# Design review: a nanobody against archaeal ribosomal protein uL23

The target is large ribosomal subunit protein uL23 from Archaea.

Target sequence: MEVDRAWEVIENPHMTEQAMDMIDQENKLVLMVDLEADKNQVQDAIETLFDVTVEKVNTNITSSAKKKAFVRLSPSDDAMDLATELGMM

Starting nanobody, numbered sequentially along the chain: QVQLQESGGGLVQAGGSLRLSCAASGFTFRFIAMGWYRQAPGKEREFVAWIRRGGSTDYADSVKGRFTISRDNAKNTVYLQMNSLKPEDTAVYYCARPDVSISSFERYWGQGTQVTVSS

The predicted pose of the binder on its target:
Amino acid sequence: MEVDRAWEVIENPHMTEQAMDMIDQENKLVLMVDLEADKNQVQDAIETLFDVTVEKVNTNITSSAKKKAFVRLSPSDDAMDLATELGMM
Amino acid sequence: QVQLQESGGGLVQAGGSLRLSCAASGFTFRFIAMGWYRQAPGKEREFVAWIRRGGSTDYADSVKGRFTISRDNAKNTVYLQMNSLKPEDTAVYYCARPDVSISSFERYWGQGTQVTVSS
């Protein structure tokens, strides 16, 4: 995926207390993403922008018609480090 | 506070070379992906090059084979080596790192350095 497209796919962090707990406890980031992006495009965007391996992506559509992505990193990568790299921490 | 300071811009003839530098401070540089963008007058800022913390790189198609991004973690510096310069490379070049606001993912930009390529 091209870098500019990757920045269009990942839109903003989801920074609730529960989402922040998932970073430390589940090695997982919660992000708001392009409504038209599928799980593979979300994975590709994160792996395009950063030197990490994504293990799994789950998505759902919220009541406000936005797409939320749950991005779990491989055990060899630390979601806390990625959150820091994104400026979330 | 995060600071990005670009340098190395100037006037160069077509076919020439320049090396841009971006001195970074205020964050743990070796953990952060970095990049270069450029903006010509009257145009939108466009992607040029990206380097990840592990050293892997990506380039815009328009600069592949001519430009090389690199990083020196000991000096907290990102470089852009620009070879075979063309008049269409004329722009203000910005160093960038990832950043986030509460409402969006963004990039933190330096002040920019002017590159002018004469024919």

All structures and outcomes here come from computed predictions, and none from measurement.

## Round 1: E106G

Under the E106G variant, interaction with the target is predicted to be disfavoured relative to the start. Binder Glu106, in CDR3, only grazes target Trp7, yet with glycine the complex cannot be placed reliably. So slight a contact hardly explains the loss, though glycine may loosen the loop. The starting sequence remains the working design.

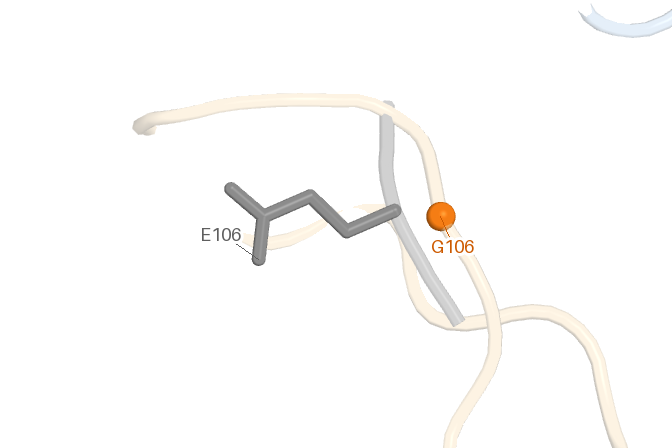
E106G, with the old side chain in gray and the new in orange; target residues, otherwise blue, are too distant to be drawn. Each close-up shows one of several predicted models, with close polar atoms joined by dashes; the text counts only contacts that most of the models share.

## Round 2: S103G/F105L

For the S103G/F105L variant, we'd expect stronger binding than the working design's. In CDR3, Phe105 lies against target Trp7, Ile10, Glu11, Asn12, Pro13 and Leu31. Leu105 settles on target Trp7, Ile10 and Leu86 and keeps the backbone-to-backbone hydrogen bond with Glu11. Binder position 103 brushes target Asn12 before and after.

In the framework, Tyr37 gains a hydrogen bond to target Trp7, and Asp61 no longer sits near the like charge of target Glu2. The smaller leucine may let the nanobody seat better, but its effect cannot be separated from the glycine's. Both swaps enter the working design.

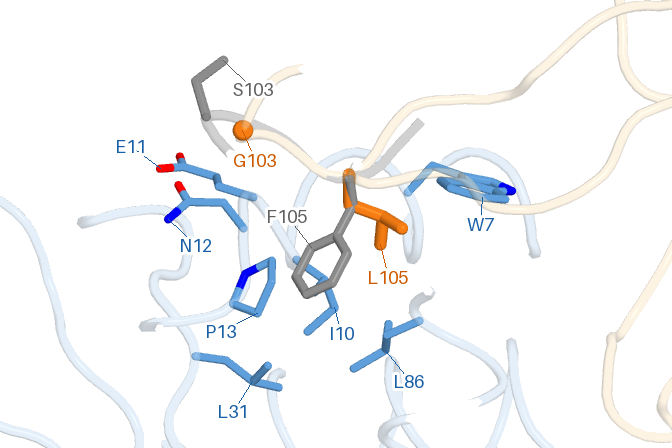
S103G/F105L beside target Trp7, Ile10, Glu11, Asn12, Pro13, Leu31 and Leu86.

## Round 3: L105I

The L105I form of the binder is predicted to grip the target less tightly. Isoleucine keeps the backbone bond with target Glu11 and the contact with Leu86, but trades Trp7 and Ile10 for Glu11, Asn12 and Pro13. Binder Tyr37 also loses its hydrogen bond to target Trp7. The two side chains are equal in size, so branching next to the backbone probably suits this spot less well. Leu105 stays.

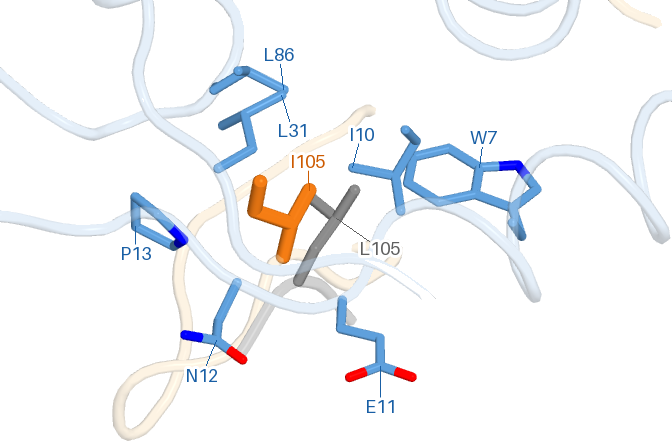
L105I among target Trp7, Ile10, Glu11, Asn12, Pro13 and Leu86.

## Round 4: G54S/V100I

Here G54S/V100I lowers predicted binding. The backbone of CDR2 Gly54 hydrogen-bonds to target Asp51, while CDR3 Val100 rests on target Pro13, Leu86 and Gly87. The variant gives no dependable model of the complex. Serine might strain the turn or isoleucine might crowd its site, and neither swap is kept.

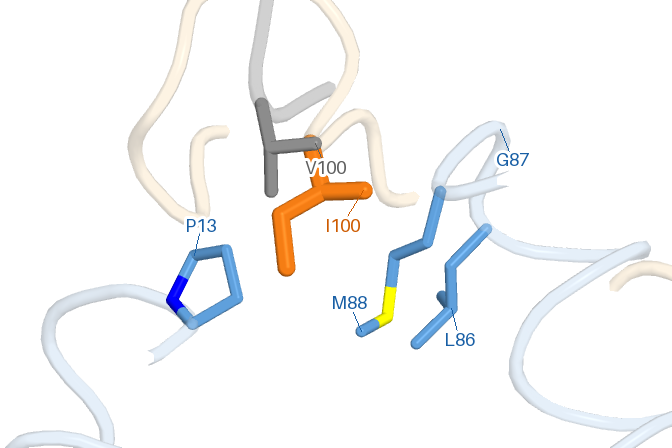
V100I near target Pro13, Leu86, Gly87 and Met88.

## Round 5: S104H/R107Y

With S104H/R107Y, the modelled interaction is strongly disfavoured. In the working design's CDR3, Ser104 only skims target Glu11 and Asn12, whereas Arg107 lies against target Trp7. The new residues cannot be located with confidence. Losing the arginine looks the likelier cause, although this pair alone cannot establish that. The working design is unchanged.

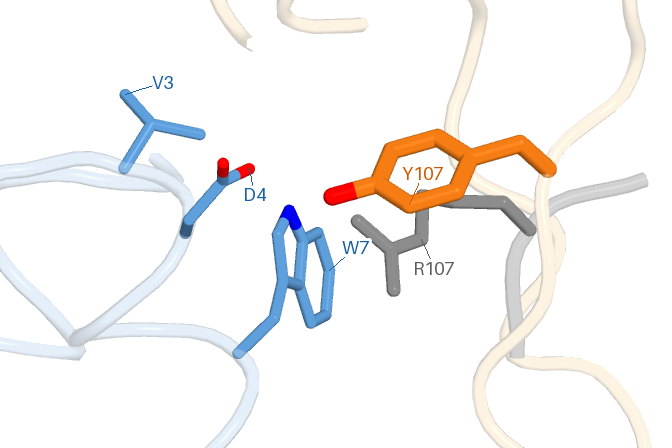
R107Y with target Val3, Asp4 and Trp7.

## Round 6: R107Y

For R107Y alone, we'd expect binding to be far weaker than the working design's. The binding mode again becomes uncertain, so this swap is damaging even without S104H. Binder Arg107 may form a cation–π interaction with target Trp7, and its charge may complement this acidic target. Neutral tyrosine could do neither, and Arg107 is retained.

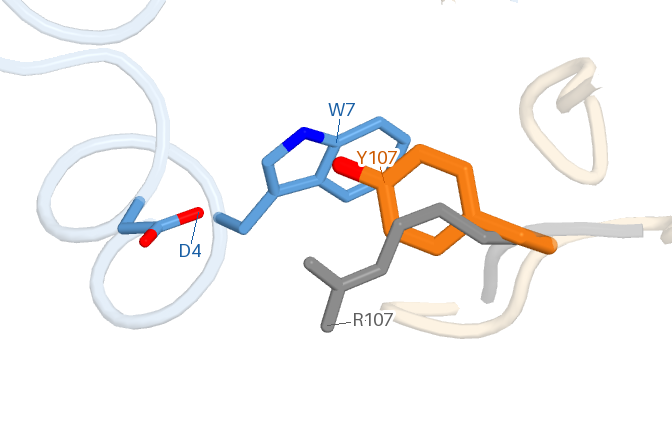
R107Y laid onto the working design's pose, beside target Asp4 and Trp7.

## Round 7: F31R/P98G

The F31R/P98G form is computed to hold the target far less tightly. CDR1 Phe31 makes only glancing contact with target Glu85, while CDR3 Pro98 nestles against target Trp7 and Phe50. No trustworthy arrangement emerges for the variant. Glycine removes both a nonpolar ring and a backbone restraint, which plausibly matters, but the new arginine may share the blame. Both swaps are dropped.

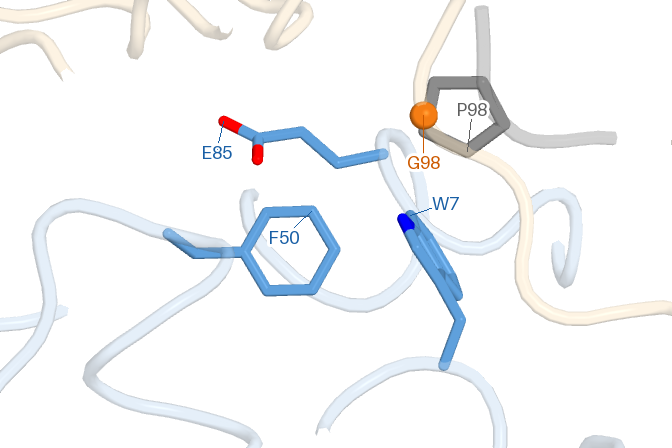
P98G with target Trp7, Phe50 and Glu85.

## Round 8: R52M

Here R52M sharply lowers expected binding. CDR2 Arg52 hydrogen-bonds to the backbone of target Thr48 and runs along Thr48, Leu49, Phe50 and Asp51. With methionine, the complex is poorly defined. Methionine is also long and flexible but has no side-chain hydrogen-bond donor, suggesting that arginine's charged, polar tip is important. Arg52 stays.

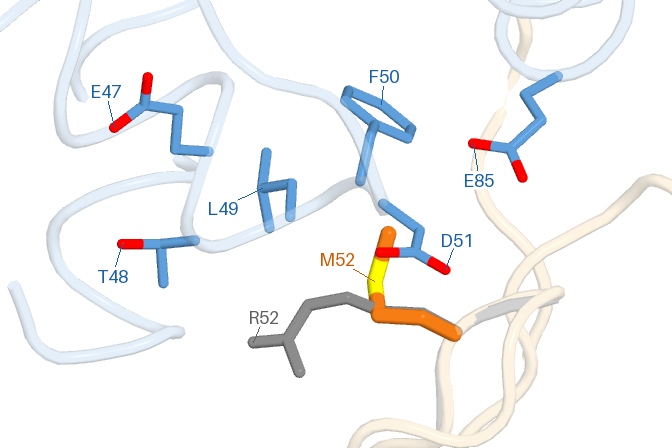
R52M overlaid on the working design's pose, with target Thr48, Leu49, Phe50 and Asp51.

## Round 9: D58E/R107S

Under D58E/R107S, interaction with the target is predicted to be heavily disfavoured. CDR2 Asp58 contacts target Val3 and binder Arg107 contacts target Trp7, but where their replacements sit is unclear. Removing the arginine could account for the loss, as in round 6, so little can be concluded about the longer acid at position 58. Neither swap goes forward.

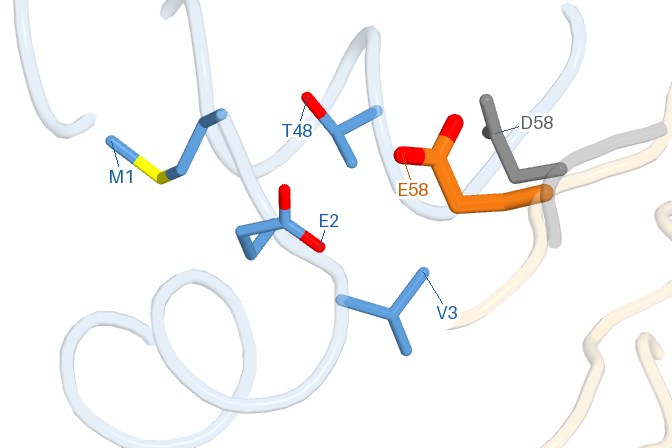
D58E near target Met1, Glu2, Val3 and Thr48.

## Round 10: W50Q/L105E

For W50Q/L105E, we'd expect much weaker binding than the working design's. CDR2 Trp50 covers target Val3 and Trp7 and hydrogen-bonds to the Leu49 backbone. Binder Leu105 sits among target Trp7, Ile10 and Leu86. The variant has no reliable placement. Both swaps put polar groups where nonpolar surfaces meet, and glutamate adds negative charge against an acidic partner, so either could be costly. Both are set aside.

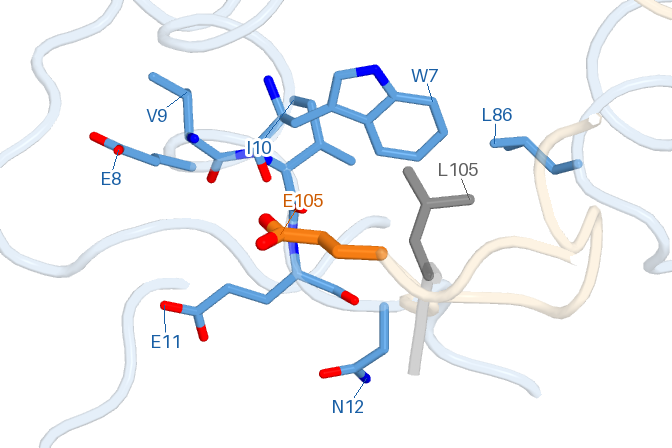
L105E laid onto the working design's pose, with target Trp7, Glu8, Ile10, Glu11 and Leu86.

## Round 11: G103L/R107W

The G103L/R107W form is predicted to grip the target much more loosely. Binder Gly103 lightly touches target Asn12 and binder Arg107 leans on target Trp7; the variant's contacts are too uncertain to describe. Leucine may disturb the loop, but the result also fits the idea that an aromatic ring cannot stand in for Arg107. The working design stands.

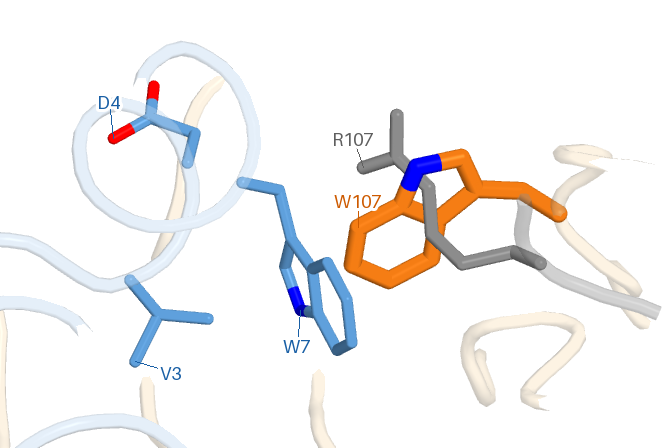
R107W beside target Val3, Asp4 and Trp7.

## Round 12: F31L/R53E

Here F31L/R53E keeps predicted binding about steady. Binder position 31 grazes target Glu85 with either side chain. In CDR2, Arg53 forms a salt bridge with that glutamate. Glu53 instead brings a like charge near it, but lies against target Phe50 and Asp51 and hydrogen-bonds to the Asp51 backbone. The new contacts may offset the repulsion, or the salt bridge may contribute little. With no clear gain, the pair is not adopted.

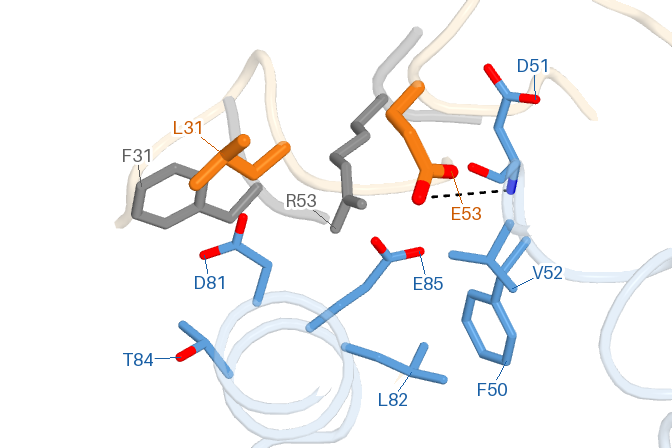
F31L/R53E with target Phe50, Asp51 and Glu85 among the residues drawn.

## Round 13: W50V/G103Q

With W50V/G103Q, the computed interaction is strongly disfavoured. Valine is probably too short to span target Val3 and Trp7 as binder Trp50 does, and its side chain cannot hydrogen-bond to target Leu49. Glutamine replaces binder Gly103, which scarcely meets target Asn12 but may help CDR3 turn. The model leaves the new contacts unresolved and the cause undivided. Neither swap is retained.

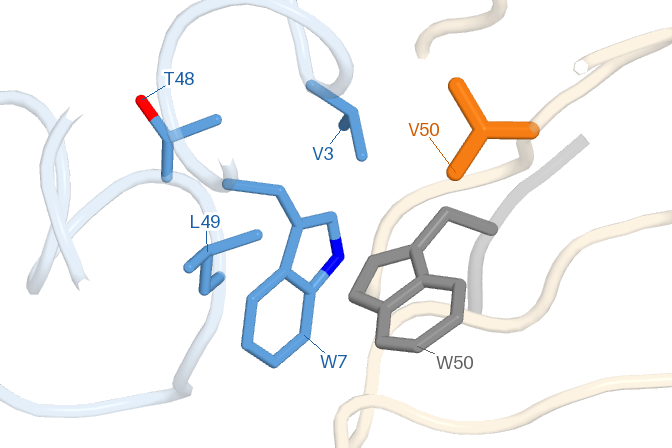
W50V near target Val3, Trp7, Thr48 and Leu49.

## Round 14: D99M

For the D99M variant, we'd expect binding to be far stronger than the working design's. CDR3 position 99 only brushes target Leu86, as either aspartate or methionine, while binder Phe31 now rests more fully on target Glu85. These contacts do not explain so large a gain. One possibility is that removing a negative charge eases the approach to an acidic target; another is a better-shaped loop. Met99 joins the working design.

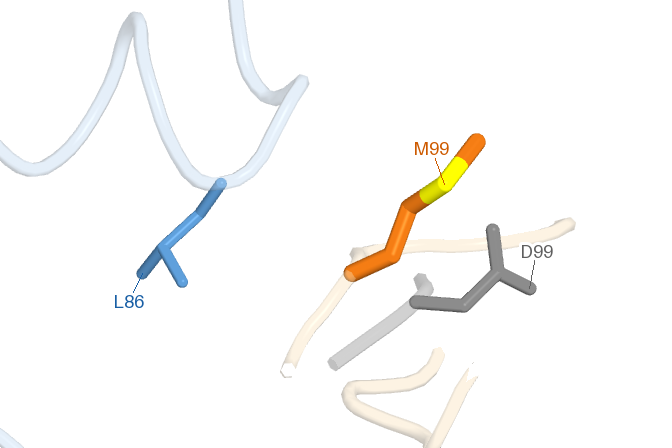
D99M beside target Leu86.

## Round 15: A33S/W50F

The A33S/W50F form is modelled as gripping the target more tightly. CDR1 Ala33 hardly reaches target Leu49, whereas Ser33 hydrogen-bonds to its backbone. At binder position 50, phenylalanine keeps contact with target Val3 and Leu49 but gives up tryptophan's contact with Trp7 and its hydrogen bond to Leu49.

Serine appears to take over the polar role while phenylalanine preserves an aromatic surface. Neither swap is tested alone, so the gain belongs to the pair, and both are carried forward.

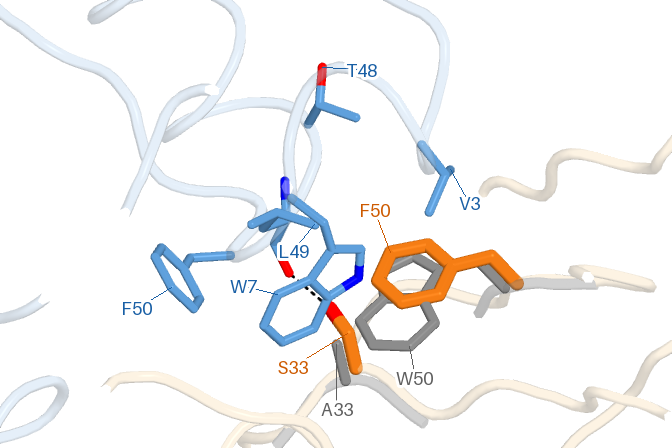
A33S/W50F with target Val3, Trp7, Thr48, Leu49 and Phe50.

## Round 16: R97H/L105P

Here R97H/L105P greatly lowers predicted binding. CDR3 Arg97 hydrogen-bonds to the backbone of target Glu85. Binder Leu105 now lies against target Trp7, Ile10 and Phe50, still pairing its backbone with Glu11. The variant cannot be positioned with any certainty. Histidine has less reach than arginine, and proline lacks a backbone NH and could disrupt the pairing, so either may be responsible. Both are discarded.

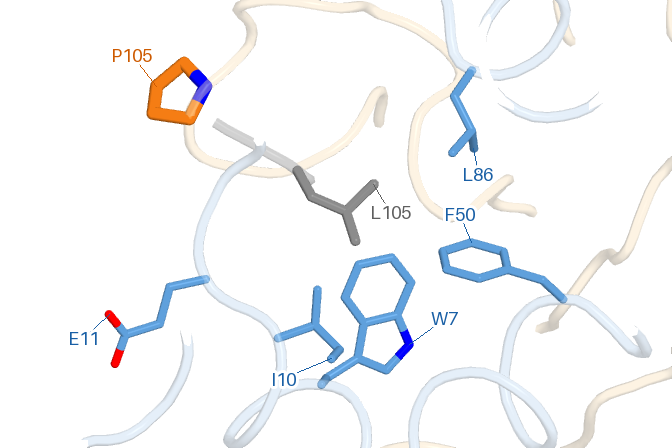
L105P overlaid on the working design's pose, with target Trp7, Ile10, Glu11, Phe50 and Leu86.

## Round 17: S33N/R97T

Under S33N/R97T, interaction is expected to be strongly disfavoured. Binder Ser33 and Arg97 hydrogen-bond to the target backbone at Leu49 and Glu85 respectively, and no convincing complex emerges once they are replaced. Asparagine may be too bulky and threonine too short. Both variants lacking Arg97 fare badly, though each carries a second swap. Ser33 and Arg97 remain.

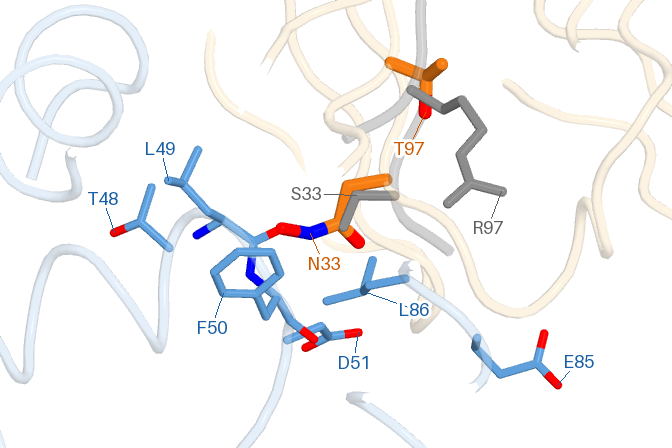
S33N/R97T near target Thr48, Leu49, Phe50, Asp51, Glu85 and Leu86.

## Round 18: F50L/S104N

For F50L/S104N, we'd expect weaker binding than the working design's. Leucine at binder position 50 keeps phenylalanine's contact with target Val3 but loses Leu49. Binder Ser104 skims target Glu11, Asn12 and Pro13, and asparagine skims only the latter two. Binder Pro98 gains a contact with target Leu86. Reduced coverage of target Leu49 is a plausible cause, though asparagine may contribute. Neither swap is kept.

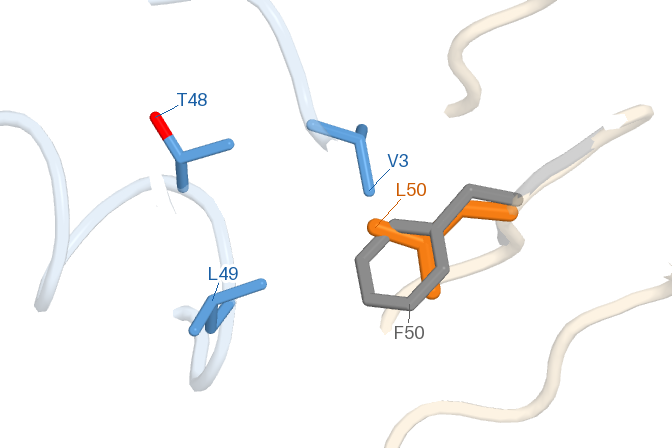
F50L beside target Val3, Thr48 and Leu49.

## The final design

The best design overall comes from round 15 and carries A33S/W50F/D99M/S103G/F105L. It is predicted to bind far better than the start, and its interface is modelled with confidence.

Final sequence: QVQLQESGGGLVQAGGSLRLSCAASGFTFRFISMGWYRQAPGKEREFVAFIRRGGSTDYADSVKGRFTISRDNAKNTVYLQMNSLKPEDTAVYYCARPMVSIGSLERYWGQGTQVTVSS

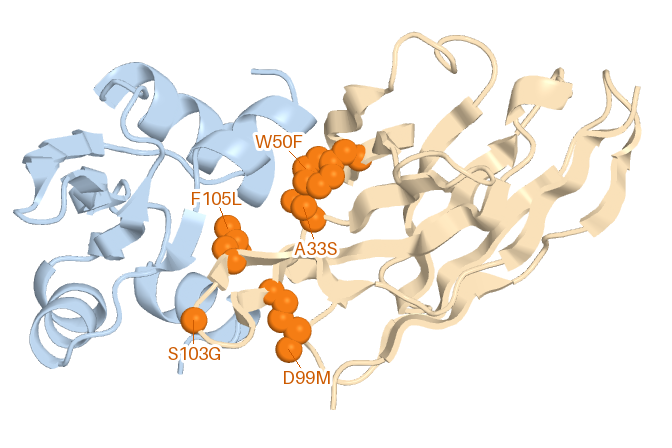
The whole final complex, with the target in pale blue, the binder in pale orange and side chains that differ from the start as orange spheres.

## What this target wants from a binder

The predictions favour a binder that surrounds target Trp7, using a hydrogen bond from Tyr37 and close contact from Pro98, Leu105 and Arg107. Leucine is preferred to isoleucine at binder position 105, where the backbone also pairs with target Glu11. Every variant without Arg107 fares far worse, including a single swap.

Along target Thr48 to Asp51, they favour hydrogen bonds, mostly to the target backbone, from binder Ser33, Arg52, Arg53 and Gly54. Arg52 has the clearest support. Position 53 seems tolerant, although its arginine forms a salt bridge with target Asp77 in the final model. Binder position 50 does best as an aromatic, particularly phenylalanine paired with Ser33, and joins Phe47 and Asp58 around target Val3.

Near the target's C-terminus, binder Thr28, Phe31, Ile32 and Arg97 engage target Glu85, while binder Val100 supplies a nonpolar surface for target Pro13, Leu86 and Met88. Methionine is strongly favoured over aspartate at binder position 99, despite making little direct contact.

The predictions argue against replacing binder Arg52 or Arg107, restoring Asp99, or placing isoleucine at 105 or glycine at 106. With less certainty, because the swaps come in pairs, they also discourage non-aromatic residues at 50, glutamate or proline at 105, G54S/V100I, and the loss of Arg97 or Pro98.